Side chains at the interface between a minibinder and YbeY

An aspartate lies on a β-strand of the endoribonuclease YbeY from Nitrospirota, a negative charge in the company of a phenylalanine and several leucines. An arginine-rich helix and stretches of loop complete the site, against which variants of a 73-residue minibinder were compared. All structures and effects on binding described here were computed, and none was measured.

Target sequence: MNIELRNLQKKHKVDERMIKGKARTILTLCGLDNTELSILIVNNKRIRRLNKRYRGIDRPTDVLAFPLTLSLSPLGRGKGEGKKEEGLLGDIVISMEKAHRQAEEQGHSPNTELLFLLTHGILHLIGYDHEISSLEEKRMKRKENFIISRI

Starting binder sequence: PEEFLRKAREIRELVRRVKNPAQLREAMEKSRKLQEHFLIALANGEDEESAKIMEPALDALLRDLSAAVAAHQ

Folding the sequences together gives this model.
Amino acid sequence: MNIELRNLQKKHKVDERMIKGKARTILTLCGLDNTELSILIVNNKRIRRLNKRYRGIDRPTDVLAFPLTLSLSPLGRGKGEGKKEEGLLGDIVISMEKAHRQAEEQGHSPNTELLFLLTHGILHLIGYDHEISSLEEKRMKRKENFIISRI
Amino acid sequence: PEEFLRKAREIRELVRRVKNPAQLREAMEKSRKLQEHFLIALANGEDEESAKIMEPALDALLRDLSAAVAAHQ
């Protein structure tokens, strides 16, 4: 399991060791033993450029996921959760500015919000997609809650 | 963009020749670093014209990598 983190923003402090440790726990809970994951912590300006390029939306977002390989199953619903994505994930990009703002709105720490966003990004990398249907949204939410309760 | 394209071609050749888990892991690590490089450059707003050339090369590499992972798993 190889997890790299790059912090490309200076405005907010990030507990990089804690984030990497929790990422390992999340991957283990998903059954991903031999994975490559990159975490990029950026500002709103940087994630806005990526969001515009890849989703066509010229606004900042909180998290984007970029799979290293295609998860081409039409949303691999209910089958082989985490067991089939052996050794391959990709990159997760998180806006620290969005994480701070959302933490204030939710009444918890920025580190807690980072963990929520990281969990969300990892689930996207392994093929969950809450934008396709309300059923897929519920599947993803159940998995997020399971993971969050254990980290 | 010429160095990026050369690296992409080299990694694709590595992917074509994968025969064991260690070679597959090497190909995956190199591919991830290349994708990371591209994403950082794009996020910084650097060299947008080069991105139009680099992105298809990265996409081709990632398709080859996916096929290799499926073949060895």
């Amino acid at each position: 399991m190889n997890i790299e983190l790059r912090n490309l923003q200076k405005k907010h402090k990030v507990d990089e060791r804690m984030i990497k440790g929790k990422a390992r726990t999340i991957l283990t809970l998903c059954g991903l033993d031999n994975t490559e994951l990159s975490i990029l912590i950026v500002n709103n300006k940087r994630i806005r450029r990526l969001n515009k390029r890849y989703r066509g939306i010229d606004r900042p977002t909180d998290v984007l996921a970029f799979p290293l390989t295609l998860s081409l199953s039409p949303l691999g619903r209910g089958k082989g959760e985490g067991k089939k994505e052996e050794g391959l994930l990709g990159d997760i990009v998180i806006s620290m500015e969005k994480a701070h703002r959302q933490a204030e709105e939710q009444g918890h720490s920025p580190n807690t919000e980072l963990l929520f966003l990281l969990t969300h990004g990892i689930l996207h990398l392994i093929g969950y997609d809450h934008e396709i249907s309300s059923l897929e949204e519920k599947r993803m939410k159940r998995k997020e809650n399971f993971i969050i309760s254990r980290i | 963009p010429e160095e990026f394209l050369r690296k992409a071609r080299e990694i694709r050749e590595l992917v074509r020749r994968v025969k064991n888990p260690a070679q597959l892991r090497e190909a995956m690590e190199k591919s991830r670093k290349l994708q990371e490089h591209f994403l950082i450059a794009l996020a910084n707003g650097e060299d947008e014209e080069s991105a139009k050339i680099m992105e298809p090369a990265l996409d081709a590499l990632l398709r080859d990598l996916s096929a290799a992972v499926a073949a060895h798993q």

The binder met the target with its second and third helices. Each variant was made from, and judged against, the parent sequence, meaning the best design up to that point.

The first variant carried Q35I, in helix 2. The binder's Gln35 had hydrogen bonded to the target's Asp91 and Phe66 backbone. When isoleucine was put in its place, predicted affinity fell. Ile35 rested against target Leu68 but made neither bond, suggesting that nonpolar contact was a poor exchange for them.

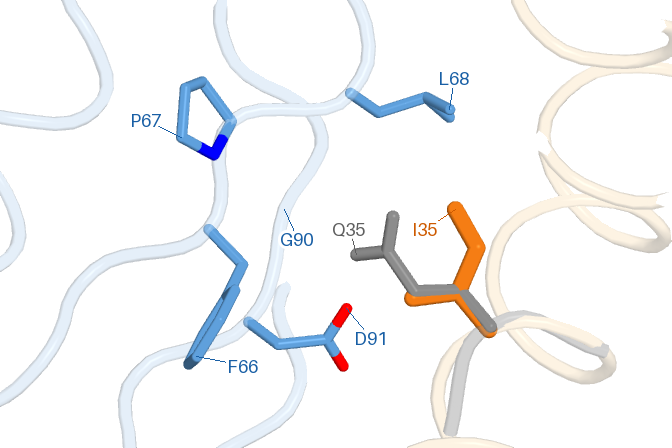
Q35I near target Phe66, Leu68 and Asp91, with the old side chain in gray, the new one in orange and the target's residues in blue. These views use one predicted model apiece and draw its polar contacts as dashes; only those that persist from model to model count as bonds in the text.

Q35E/L39Q/S66T changed the same glutamine, along with Leu39, which lay against target Phe66 and Asp91, and Ser66 of helix 3, which touched target Thr69. Introduced together, these mutations severely impaired predicted binding. The binder could not be placed reliably. An acid beside target Asp91 and a lost hydrophobic contact were both plausible causes.

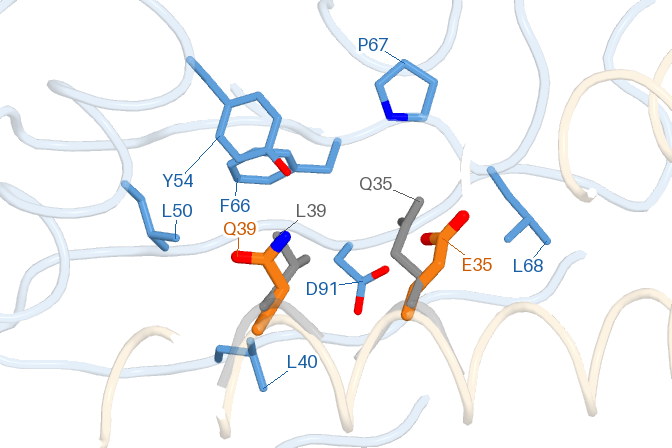
Q35E and L39Q laid onto the earlier design's pose, near target Phe66 and Asp91.

L42D replaced a helix 2 leucine that touched Leu50, Arg53 and Tyr54 on the target's helix. Compared with the parent sequence, the variant showed a loss of predicted affinity. Asp42 formed a salt bridge with Arg53 and a hydrogen bond to Tyr54, while binder Glu55 lost its bond to that tyrosine. The new bonds probably did not repay the cost of stripping water from a carboxylate beside Leu50.

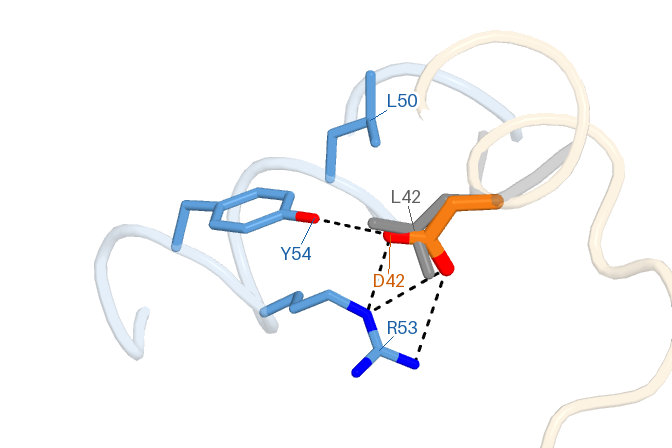
L42D beside target Leu50, Arg53 and Tyr54.

R32Y/Q35Y/N44E altered Gln35 and two other polar residues of helix 2. Arg32 had formed a salt bridge with target Glu36, and Asn44 a hydrogen bond with target Arg46. In brief, the prediction was much worse. No dependable model of the complex emerged, so the loss could not be traced to any one contact.

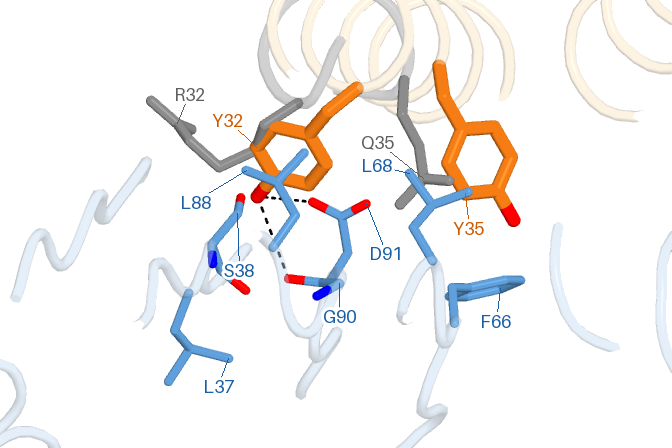
R32Y and Q35Y near target Ser38, Phe66, Leu68 and Asp91.

R32Y/E36R/I40E again replaced Arg32, together with the binder's Glu36, which bonded to target Arg6 and Ser38, and Ile40, which touched target Arg6, Leu8 and Leu40. The combination made predicted binding far weaker and left the binder's position uncertain. Removing salt bridges while putting a charge against leucines may have been responsible.

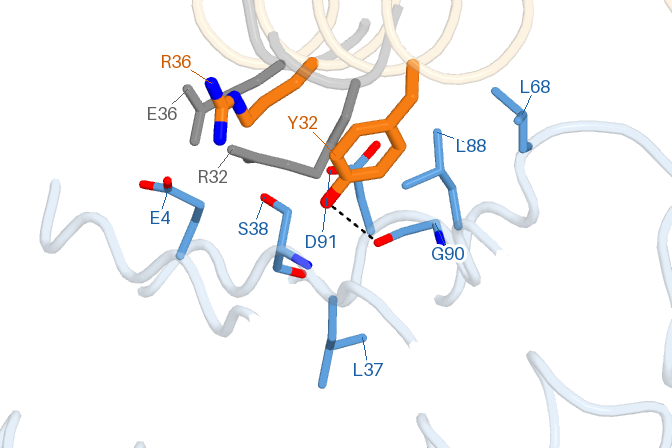
R32Y and E36R near target Glu4, Ser38 and Asp91.

In A43W/E55I/V69Y, the binder gave up Ala43, which nestled against target Arg46 and Leu50, Glu55, which bonded to target Arg53 and Tyr54, and Val69, which grazed target Glu86. Predicted affinity was badly compromised. Trp43 reached additional hydrophobic residues and Tyr69 hydrogen bonded to a target loop, but the bonds of Glu55 were gone and binder Glu36 parted from target Ser38. The tryptophan's bulk may have disturbed the seating of helix 2.

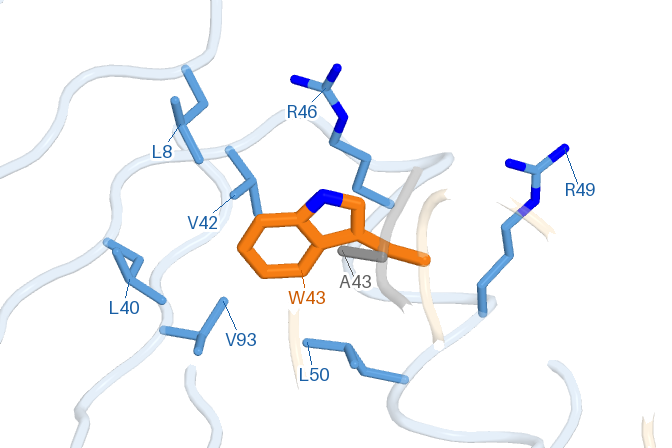
A43W among target Leu8, Leu40, Val42, Arg46 and Leu50.

M28N shortened a helix 2 methionine that lay against Gly87 and Leu88 in a target loop. With asparagine in the binder, predicted affinity fell steeply. Asn28 still touched Leu88, but the binder shifted, and its Glu55 lost hold of target Arg53 and Tyr54. A long side chain here may help set the binder's orientation.

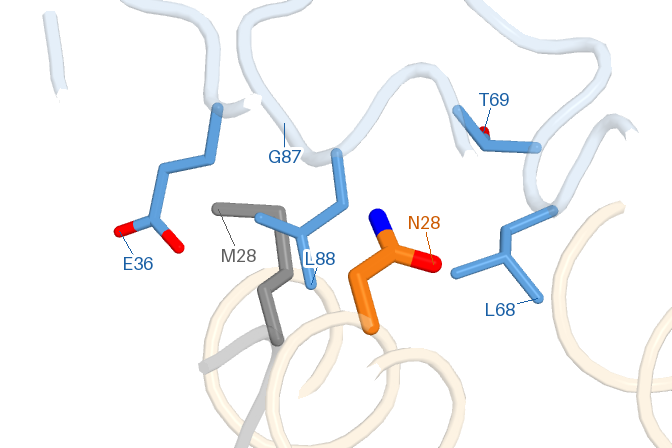
M28N near target Leu68, Gly87 and Leu88.

M28Q/L39N/E49A replaced the hydrophobic contact residues Met28 and Leu39, as well as Glu49, which had no steady partner on the target. These mutations greatly impaired modelled binding, and no trustworthy arrangement was found. Loss of the leucine against target Phe66 was a likely contributor, although it was not tested alone.

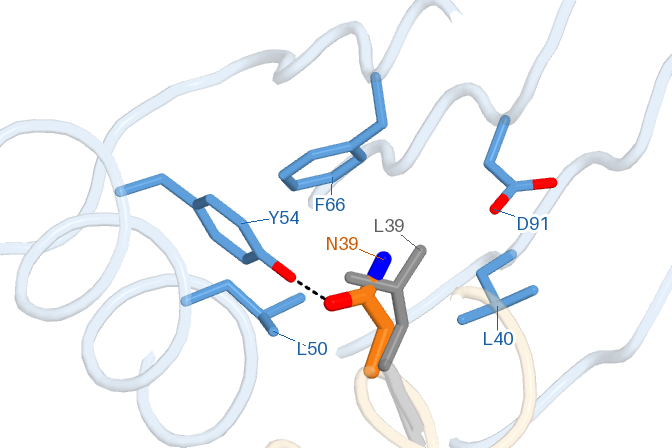
L39N among target Leu50, Tyr54, Phe66 and Asp91.

S31E changed a helix 2 serine that only brushed target Leu68. Relative to the parent sequence, the variant showed a large loss of predicted affinity, with no reliable placement on the target. There may have been too little room for a longer, charged side chain, however little the serine itself contributed.

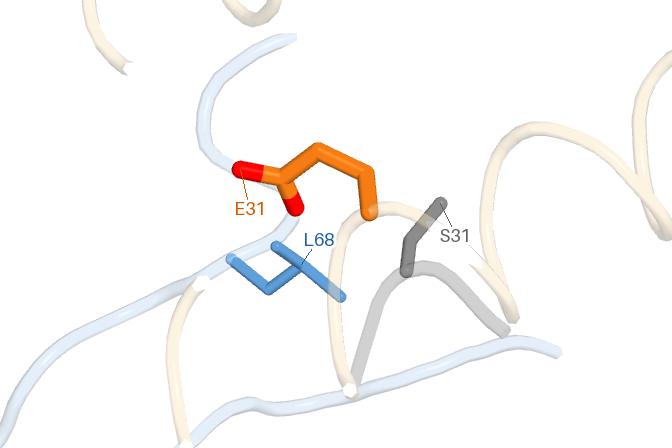
S31E beside target Leu68.

L42V put a smaller hydrophobic residue in place of the leucine facing target Leu50, Arg53 and Tyr54. In a word, the prediction was better. Val42 kept contact with Leu50 and Arg53, and binder Leu39 now reached Leu50 too. A compact, uncharged side chain perhaps let the helices fit more closely. This variant became the parent sequence.

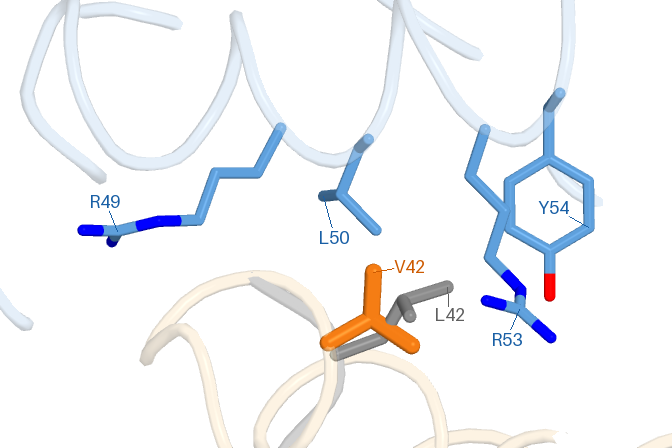
L42V beside target Arg49, Leu50, Arg53 and Tyr54.

R25Y/K33R/H72N changed Arg25, which paired with target Glu86, Lys33, which grazed target Glu4, and His72, which had no lasting contact. The mutations made predicted binding no different to speak of. Arg33 formed a salt bridge with Glu4 and Tyr25 touched target Glu36, possibly offsetting the lost pairing. The parent sequence was kept.

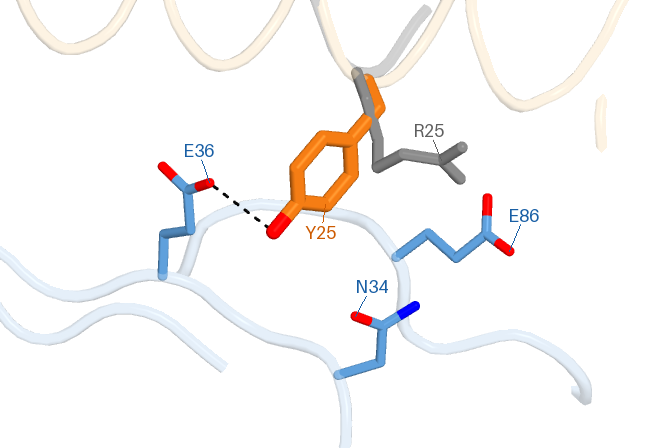
R25Y near target Asn34, Glu36 and Glu86.

H72N, near the end of helix 3, was then made alone. Predicted affinity was essentially unaltered. Like the histidine, the asparagine found no steady partner, and it was not carried forward.

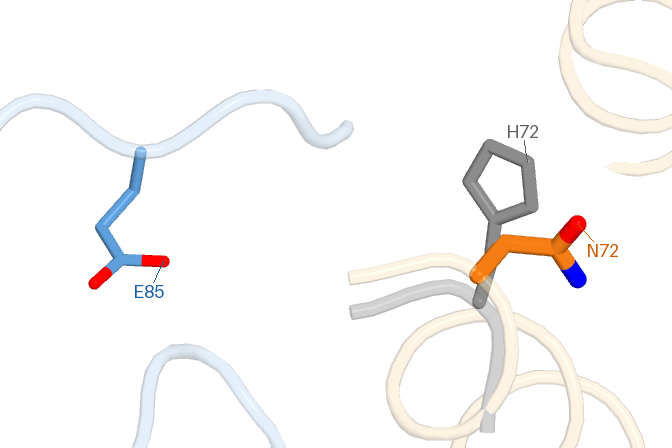
H72N with target Glu85.

A43D replaced the alanine tucked against target Arg46 and Leu50, whose backbone hydrogen bonded to target Arg49. When aspartate was put there, predicted affinity dropped sharply, and the complex could not be modelled with confidence. Despite the nearby arginines, the spot was probably too confined and nonpolar for a carboxylate.

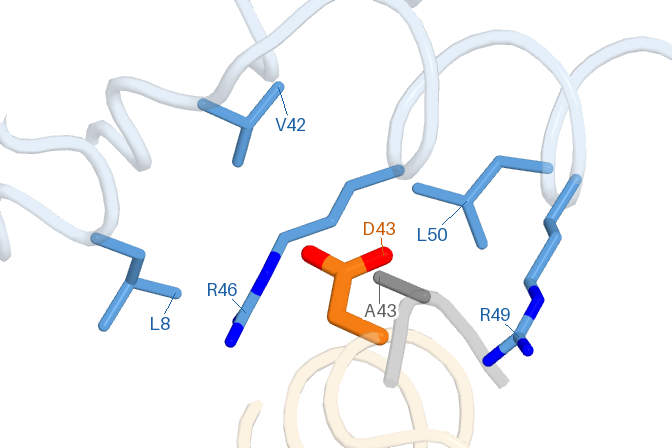
A43D near target Arg46, Arg49 and Leu50.

R25N/Q35F/E36N removed the binder side chains that bonded, respectively, to target Glu86, to Asp91 and the Phe66 backbone, and to Ser38. The set strongly impaired predicted binding. Asn36 bonded to Ser38 and Asp91, but Asn25 had no steady contact and Phe35 merely leaned on Phe66. The lost polar bonds at positions 25 and 35 may both have mattered.

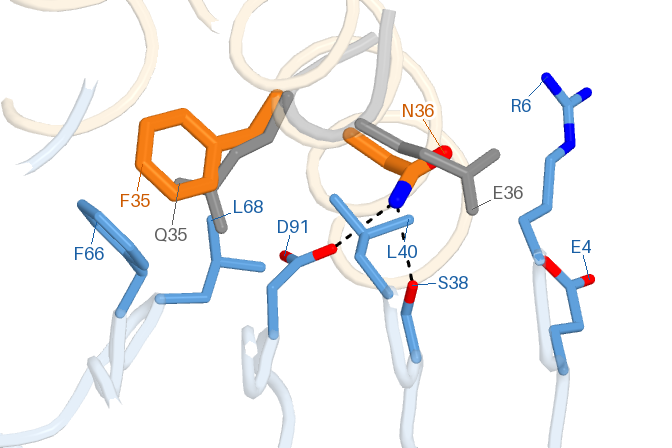
E36N and Q35F near target Ser38, Phe66 and Asp91.

M28Q/Q35R/H72N changed Met28, then resting on target Leu88, the hydrogen-bonding Gln35 and the unpartnered His72. Against the parent sequence, the variant showed little change in predicted affinity, and it was not adopted. Gln28 only skimmed the target, but Arg35 bonded to the backbone of target Phe66 and Pro67 and formed a salt bridge with Asp91. Arginine apparently preserved glutamine's role as a hydrogen bond donor, although a gain there could have masked a loss at position 28.

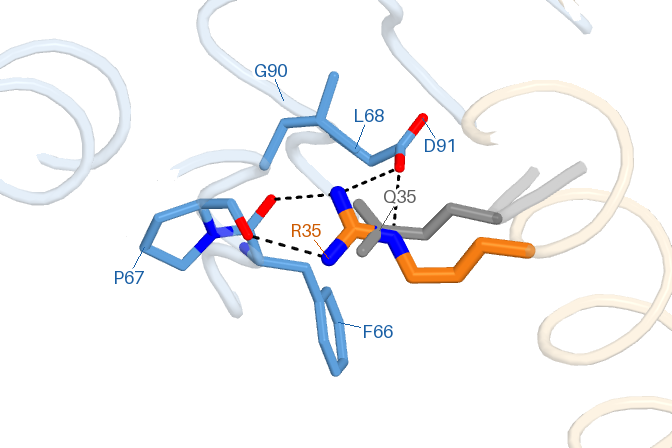
Q35R beside target Phe66, Pro67, Leu68 and Asp91.

E29D/I40T/L62Y altered Glu29, which sat close to the like charge of target Glu36, Ile40, which covered target Arg6, Leu8 and Leu40, and Leu62, which touched target Leu68. Put simply, the prediction was far worse. Asp29 and Tyr62 kept their predecessors' partners, whereas Thr40 scarcely reached the target. Lost hydrophobic contact at position 40 was the likeliest explanation, but it was not isolated.

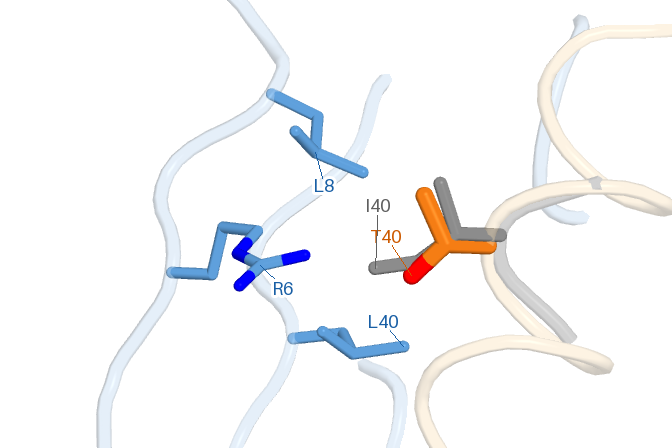
I40T near target Arg6, Leu8 and Leu40.

E29S/A51L/K52N changed that same glutamate and two helix 3 residues that only lightly touched target Arg53. The mutations made predicted binding stronger. Ser29 hydrogen bonded to target Glu36, while Leu51 packed against Arg53 and Asn52 hydrogen bonded to it. Relief of charge repulsion and a closer fit around the arginine could each have helped. All three joined L42V in the parent sequence.

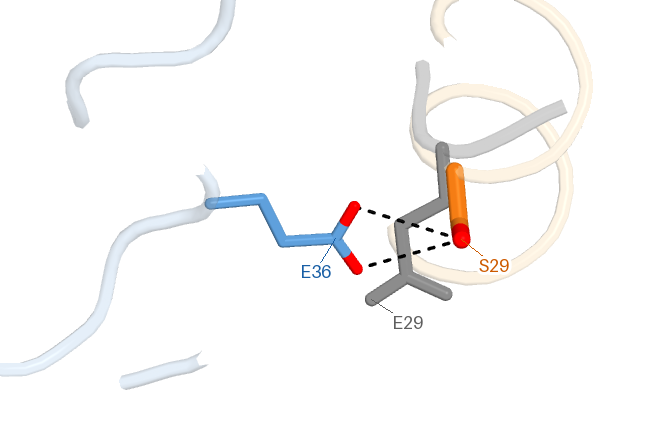
E29S beside target Glu36.

E55H replaced the helix 3 glutamate that formed a salt bridge with target Arg53. Predicted affinity was improved. His55 hydrogen bonded to Arg53 and lay against both it and Tyr54, and the backbone of binder Leu51 gained a bond to Arg53. A ring offering both packing and polarity seemed to suit this spot better than a negative charge. E55H was carried forward.

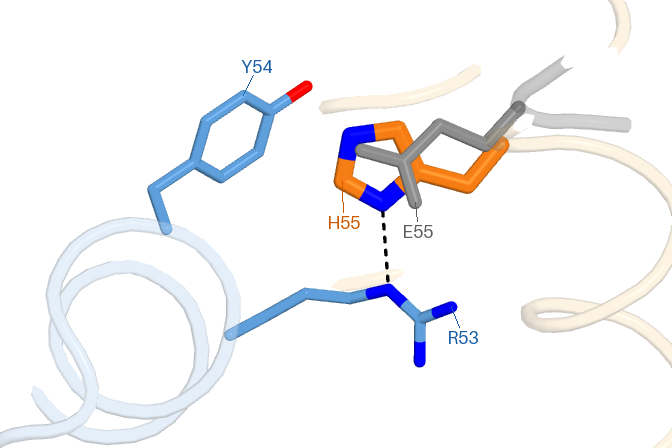
E55H beside target Arg53 and Tyr54.

Q35Y/E36D/F38K changed the binder's Gln35, bonded to the target's Phe66 backbone, its Glu36, paired with target Arg6, and its Phe38, lying against target Arg53 and Tyr54. With these in the binder, predicted affinity fell markedly. Tyr35 packed without the backbone bond, Asp36 lost Arg6 and approached the like charge of target Asp91, and Lys38 traded aromatic packing for a hydrogen bond to Tyr54. Any of these might have contributed.

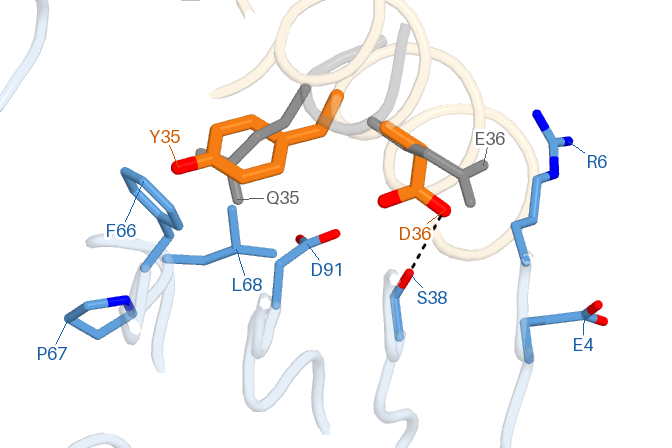
E36D and Q35Y near target Arg6, Ser38, Phe66 and Asp91.

The best design overall carried E29S/L42V/A51L/K52N/E55H. Its interface was modelled with confidence, and its predicted binding was far better than that of the starting binder.

Final binder sequence: PEEFLRKAREIRELVRRVKNPAQLREAMSKSRKLQEHFLIAVANGEDEESLNIMHPALDALLRDLSAAVAAHQ

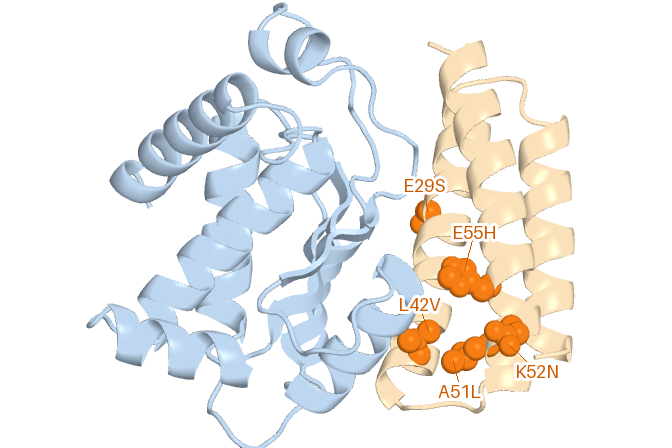
The whole final complex, with the target in pale blue, the binder in pale orange and the side chains that differ from the start as orange spheres.

Against this target, the predictions favored a helix 2 that combined hydrophobic packing with well-placed polar groups. Position 35 was best served by a donor to the target's Phe66 backbone, either glutamine or possibly arginine. Around it, binder Met28, Leu39 and Ile40 covered target leucines and Phe66, while binder Arg32 and Glu36 paired with opposite charges on the strands, although most of these were varied only in combination. Small, uncharged residues were favored at positions 31 and 43, valine at 42, and probably a neutral polar residue at 29. Binder Phe38, Leu51, Asn52 and His55 gathered around target Arg53 and Tyr54, and binder Leu62 and Leu65 lay against target Leu68.

The predictions argued against acids at binder positions 31, 42 and 43, even with target arginines nearby, and against a short polar residue at 28. Variants with nonpolar or aromatic residues at 35, or polar ones at 39 or 40, also fared poorly. Near the target's arginine-rich helix, they favored a close fit over simple matching of charge.